Researcher: The target is the anti-anti-sigma factor from a Gammaproteobacteria bacterium: MTGRILHKVVDASHVLKPVGDVRVTQGPILNQFLQHLNEIDILKSVIVDLSDTECLDSTALGFLAKIAIATRSQFGFKPTLLFGHEDIHRVIASMGFDEIFVILKASNNGYADMAELVADQITEEGLHDQVLDAHKTLMQLNHRNFEAFRDLVCALEAQCPESAQKGLRATG

The starting minibinder is: NLSGLSIKELFQLFLSFLSSNNLSFREIISSIRDFEPIFLKHVRRKRDDGDDIDDDDVDALRKMKAIFGLTHLP

Predicted starting complex, target first:
Amino acid sequence: MTGRILHKVVDASHVLKPVGDVRVTQGPILNQFLQHLNEIDILKSVIVDLSDTECLDSTALGFLAKIAIATRSQFGFKPTLLFGHEDIHRVIASMGFDEIFVILKASNNGYADMAELVADQITEEGLHDQVLDAHKTLMQLNHRNFEAFRDLVCALEAQCPESAQKGLRATG
Amino acid sequence: NLSGLSIKELFQLFLSFLSSNNLSFREIISSIRDFEPIFLKHVRRKRDDGDDIDDDDVDALRKMKAIFGLTHLP
Repeated sequence: MTGRILHKVVDASHVLKPVGDVRVTQGPILNQFLQHLNEIDILKSVIVDLSDTECLDSTALGFLAKIAIATRSQFGFKPTLLFGHEDIHRVIASMGFDEIFVILKASNNGYADMAELVADQITEEGLHDQVLDAHKTLMQLNHRNFEAFRDLVCALEAQCPESAQKGLRATG
Repeated sequence: NLSGLSIKELFQLFLSFLSSNNLSFREIISSIRDFEPIFLKHVRRKRDDGDDIDDDDVDALRKMKAIFGLTHLP
């Protein structure tokens, strides 16, 4: 099921709820929420509710990390991350998310009438930059993540300077 | 024949493919999506055959679950 990002504001608390298969294609939506944090005056809490999330790829994980880092930096507190399925818990724990989120098991109580977030269209170059930055954010969390993503990031970076890469490949 | 490779070897082959083929961004994203079912099938076959998964394979599996979004892969 293609992922959707639901959102609700309750008493200056923001609930972000990724639903379904949340991957690179939902990155621009998560980035838009991240940019909205810069415009918020009063923020009491941020809750990321993964209780209806089926899959997370590393791009989605990177954006969640960026949201946690931005919340801490701009407002001085760690956001909360709710998991439902233990497989989700294992993935977020394996990425070191316990250092940047308060991780709790969801209680099965959801919010009614959440709005679906949509993002403006993005260029391929814009998406490339977002994907690259999301992975670099994961790499910065700890040494294990640095090693895990360095080869993928290297491949992603190699595409930006095409003329330099052509020179190396023409000789080789 | 991929069936003879360890989980680590298959993942390393994928990473080598990405670095060696001058892929565009769109091609990298497509490759990640295309290799997902191949990795799933390979891991499932290894477990059905009763093969032990060593420490290097466990680490490769962690990386693979994140990169490919294989959240439910045990």

Modeller: Every structure and binding outcome here is computed rather than measured.

Researcher: The binder's Ser19, in helix 1, has no steady target contact. How would Ser19Ile fare against the start?

Modeller: It is predicted to do better, so it becomes the template for further mutations. Ile19 rests against target Asp151, probably adding contact surface that serine doesn't supply.

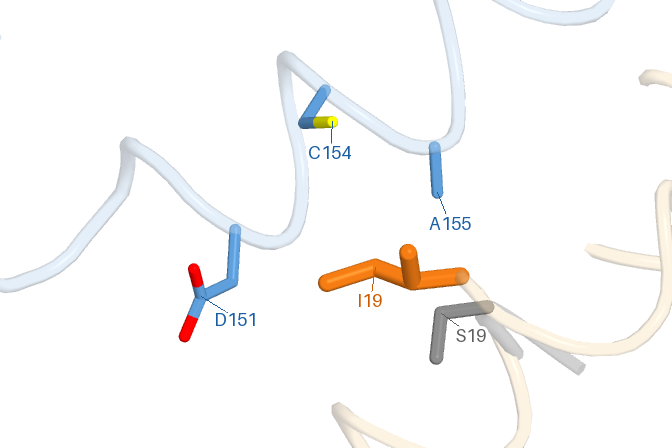
Ser19Ile, with the old side chain gray, the new one orange, and target Asp151, Cys154 and Ala155 blue. Dashes in these pictures mark polar contacts in a single prediction; the text goes by what most predictions agree on, which may be fewer bonds.

Researcher: Binder Ala66, in helix 3, touches target Met95 and Phe149 and shares a backbone hydrogen bond with Ser58. How is binding affected by Ala66Ile?

Modeller: Negatively, in the prediction, so the template stands. Ile66 keeps those contacts and also presses on Ser58, but binder Ile28 leaves target Ala155 and Leu156. The branched side chain may be too bulky for close seating.

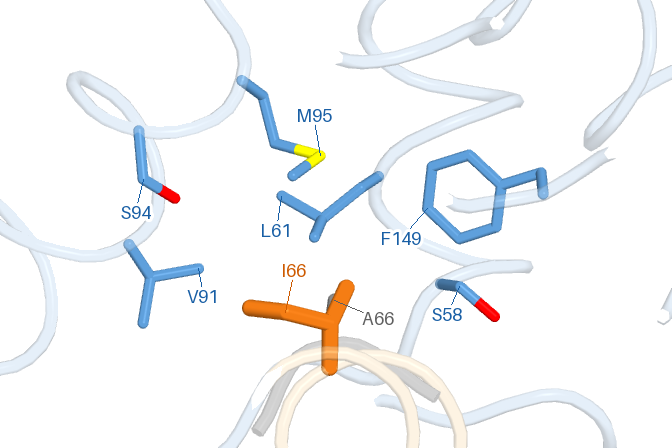
Ala66Ile beside target Ser58, Met95 and Phe149.

Researcher: Binder Phe25, in helix 2, lies against target Glu124, Leu127, His128, Val131 and Leu156. How does Phe25Val alter recognition?

Modeller: Predicted recognition worsens sharply, and Phe25 stays. Valine misses Glu124 and Leu156, and the binder shifts. It seems too small to span this largely hydrophobic patch.

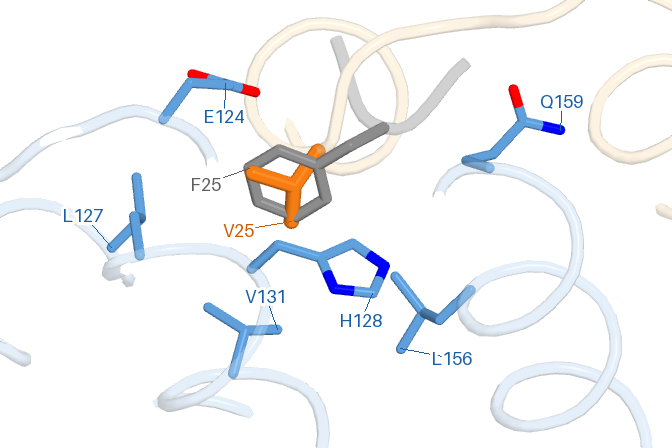
Phe25Val among target Glu124, Leu127, His128, Val131 and Leu156.

Researcher: Binder Thr71, in helix 3, hydrogen-bonds to the target's Leu56 backbone and touches Asp87 and Ile88. Can I order Thr71His without worrying about losing binding?

Modeller: No, binding is expected to drop steeply, so keep threonine. Histidine retains those contacts and adds target Cys55 and Val91, but binder Asp59 loses its salt bridge to target Arg144. Accommodating the ring may disturb the rest of helix 3.

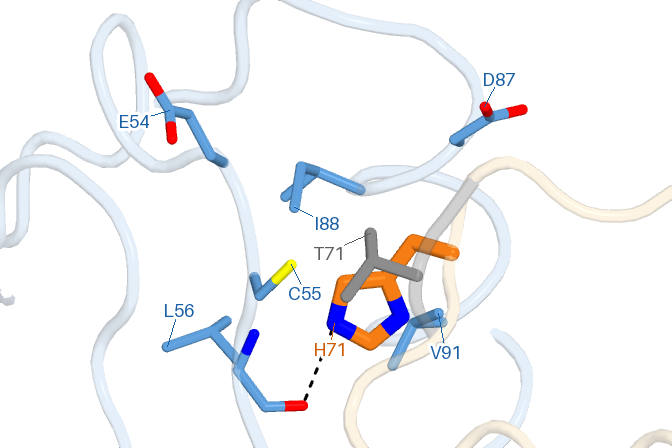
Thr71His with target Cys55, Leu56, Asp87, Ile88 and Val91.

Researcher: Pro74, at the binder's tail, makes no lasting target contact. Does Pro74Phe sacrifice binding strength?

Modeller: No, predicted strength improves, and the mutation joins Ser19Ile in the template. Phe74 meets target Glu124, and in a shifted pose binder Phe11 reaches target Ala148 while Ile19 reaches target Cys154. The gain could come from the ring's surface or a freer backbone.

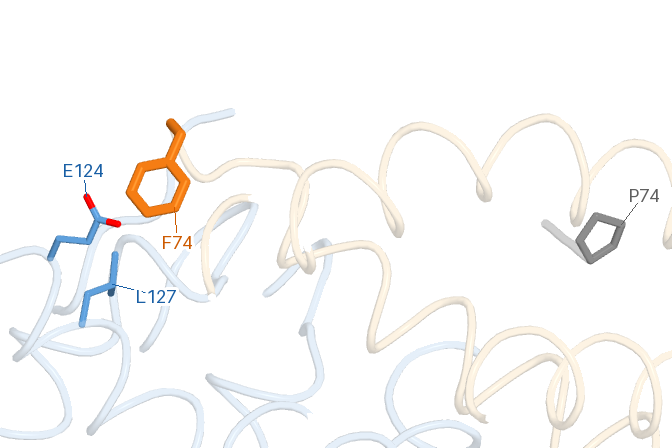
Pro74Phe near target Glu124 and Leu127, with the old binder laid onto the new pose.

Researcher: Binder Arg26, in helix 2, lies against target Glu124 and forms a salt bridge with it. Were the binder to carry Arg26Tyr, how would it fare?

Modeller: Far worse than the template, by prediction, so Arg26 remains. Tyrosine touches target Glu124 and Leu127 and hydrogen-bonds to the Ile122 backbone, with the binder docked differently. Losing the charge pair is the likely cost.

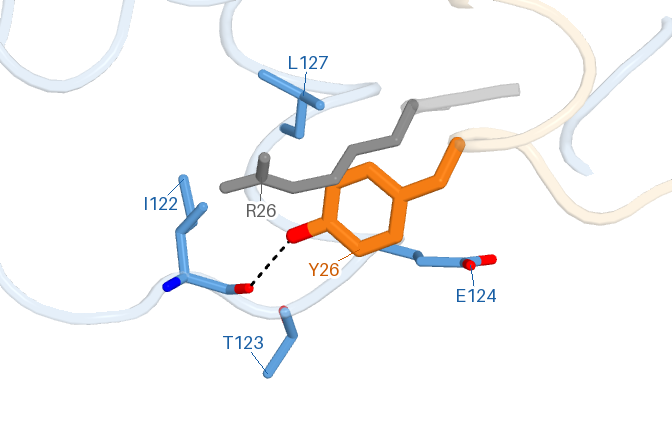
Arg26Tyr near target Ile122, Glu124 and Leu127, with the old binder overlaid on the new pose.

Researcher: Leu73, in the binder's tail, contacts target Val24 and Leu127. What does Leu73His do to binding?

Modeller: Modelled binding suffers badly, and the template is unchanged. His73 finds no steady partner and the pose moves, presumably because a polar ring suits those hydrophobic side chains poorly.

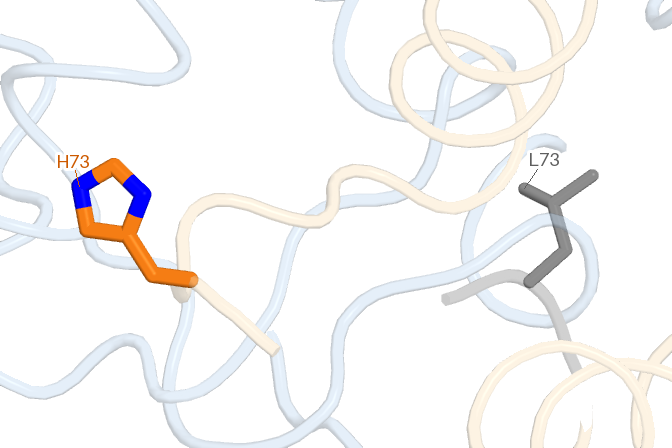
Leu73His, with the old binder laid onto the new pose and no target residue close enough to draw.

Researcher: Back at binder Arg26, paired with target Glu124, how does Arg26His change recognition?

Modeller: Computed recognition is much worse, so arginine stays. In a shifted pose, histidine hydrogen-bonds to Glu124 and touches both it and target Leu127. Being mostly neutral, it probably cannot replace the salt bridge any more than tyrosine can.

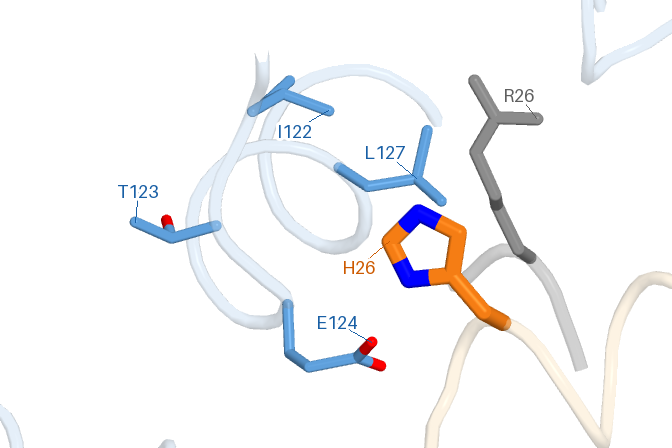
Arg26His near target Glu124 and Leu127, with the old binder overlaid on the new pose.

Researcher: Binder Asp59, in helix 3, forms a salt bridge with target Arg144. Is Asp59Phe safe to order?

Modeller: No, predicted binding falls a long way, so keep aspartate. Phenylalanine lies against target Arg144 and Ala148, while binder Phe11 loses Ala148 and binder Lys63 loses its hydrogen bond to target Asn145. Nonpolar contact apparently cannot repay the lost charge pairing.

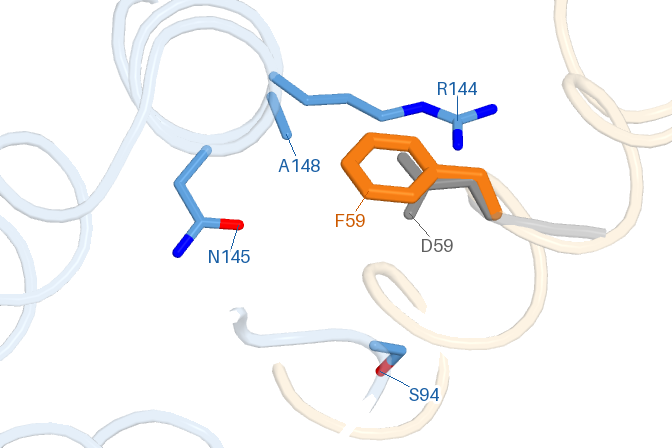
Asp59Phe beside target Arg144, Asn145 and Ala148.

Researcher: Binder Ile19 touches target Asp151 and Cys154. Binder Lys63, in helix 3, hydrogen-bonds to target Asn145 and the Ser94 backbone, and lies along Met95, Ala148 and Phe149. Do Ile19Tyr and Lys63Thr together sacrifice strength?

Modeller: Yes, predicted strength drops, and neither is kept. The pose shifts, with Tyr19 bonding to the target's Asp151 backbone and touching Cys154 and Ala155. Thr63 retains only Ala148 and Phe149. Lysine's lost reach may matter, but this round cannot separate the mutations.

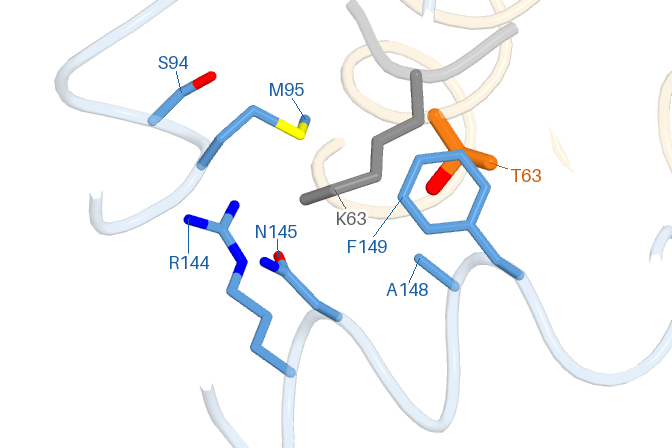
Lys63Thr among target Ser94, Met95, Asn145, Ala148 and Phe149.

Researcher: Binder His72, in helix 3, touches and hydrogen-bonds to target Arg23. How is binding affected by His72Lys?

Modeller: It isn't, really, in the prediction, so the template keeps histidine. Lysine still leans on Arg23 without the hydrogen bond, and binder Leu70 gains target His135. That bond may contribute little, or the new contact may offset it.

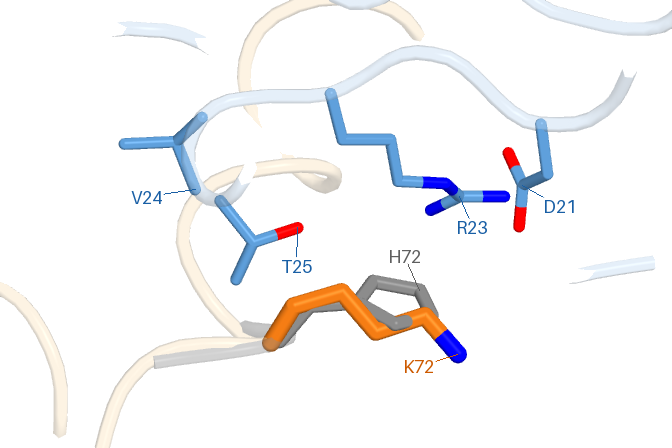
His72Lys near target Asp21, Arg23, Val24 and Thr25.

Researcher: In the current template, binder Phe25 contacts target Leu127, His128, Val131 and Leu156. How does Phe25Val alter recognition here?

Modeller: Predicted recognition again worsens greatly, and Phe25 stays. Valine holds only Leu127 and His128 as the binder shifts, which supports the need for a large side chain.

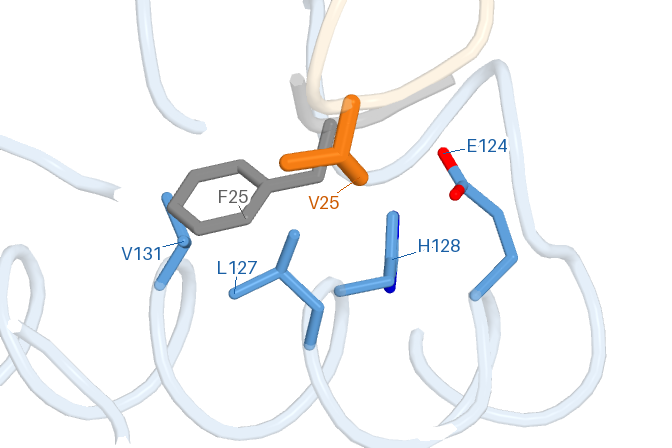
Phe25Val near target Leu127, His128 and Val131, with the old binder laid onto the new pose.

Researcher: The backbone of Leu23, in a binder loop, hydrogen-bonds to target Gln159. Can I order Leu23Glu without losing binding?

Modeller: No, binding is expected to drop, so keep leucine. Glu23 has no stable target contact, and the binder adopts a different pose. Since the old bond uses the backbone, the contacts don't explain why the side chain matters.

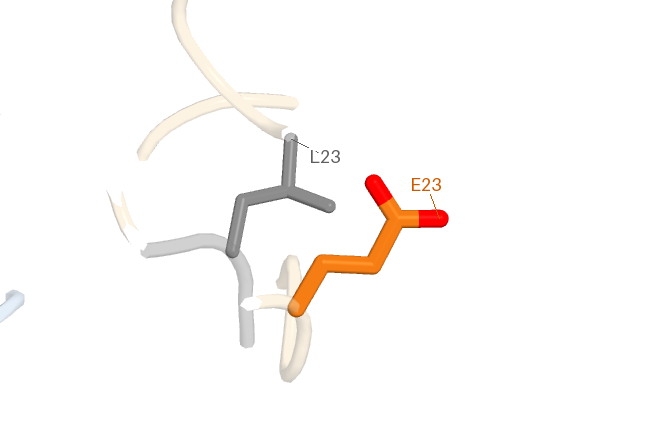
Leu23Glu, with the old binder overlaid on the new pose and no target residue near enough to draw.

Researcher: Binder Phe11, in helix 1, touches target Ala148, while binder Asp34, in helix 2, has no steady target partner. Do Phe11Ser and Asp34Ala cost binding strength?

Modeller: Yes, the predicted loss is large, and the template stands. Neither new residue engages the target, and binder Phe25, Leu70 and Leu73 lose target Val131, Val24 and Leu127, respectively. Removing the ring is a plausible cause, though Asp34Ala could contribute.

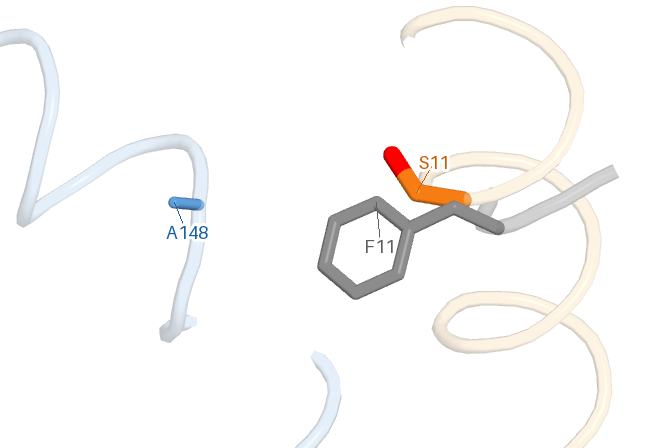
Phe11Ser beside target Ala148.

Researcher: Binder Ile19 touches target Asp151 and Cys154, and binder Arg62, in helix 3, lies against target Arg90. How would Ile19Ala with Arg62Ile fare?

Modeller: Better than the template, by prediction, so both are kept. Ala19 holds the same partners, while Ile62 settles on target Val91 and Ser94. Binder Asp59 and Lys63 gain hydrogen bonds to Ser94. Relieving repulsion between the arginines may help, but neither mutation can be credited alone.

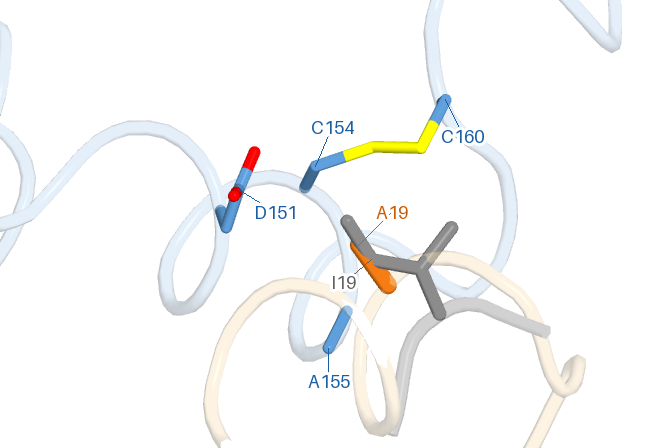
Ile19Ala near target Asp151, Cys154 and Ala155.

Researcher: Which design ranks best overall?

Modeller: That one, which differs from the start by Ser19Ala, Arg62Ile and Pro74Phe. It is predicted to bind far better than the start, with a confidently modelled interface: NLSGLSIKELFQLFLSFLASNNLSFREIISSIRDFEPIFLKHVRRKRDDGDDIDDDDVDALIKMKAIFGLTHLF

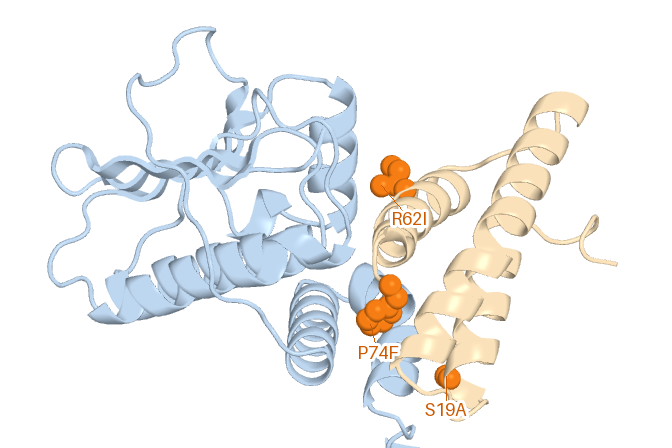
The final complex, with the target pale blue, the binder pale orange and side chains that differ from the start as orange spheres.

Researcher: What does this target want from a binder?

Modeller: The predictions favor hydrophobic coverage: a large ring at binder position 25 against target Leu127, Val131 and Leu156, and leucine at 73 against target Val24 and Leu127. They also favor phenylalanine over proline at 74, and complementary charges, with binder Arg26 facing target Glu124 and binder Asp59 facing target Arg144.

Less certainly, because the evidence comes from paired mutations, they favor the binder's Phe11, a long hydrogen-bonding lysine at 63 and a nonpolar residue at 62, instead of a positive charge beside target Arg90. Binder position 19 accepts isoleucine or alanine, and 72 histidine or lysine.

On the binder, they argue against extra bulk at 66 or 71, glutamate at 23, a polar ring at 73, shrinking Phe25, and giving up the charge at 26 or 59.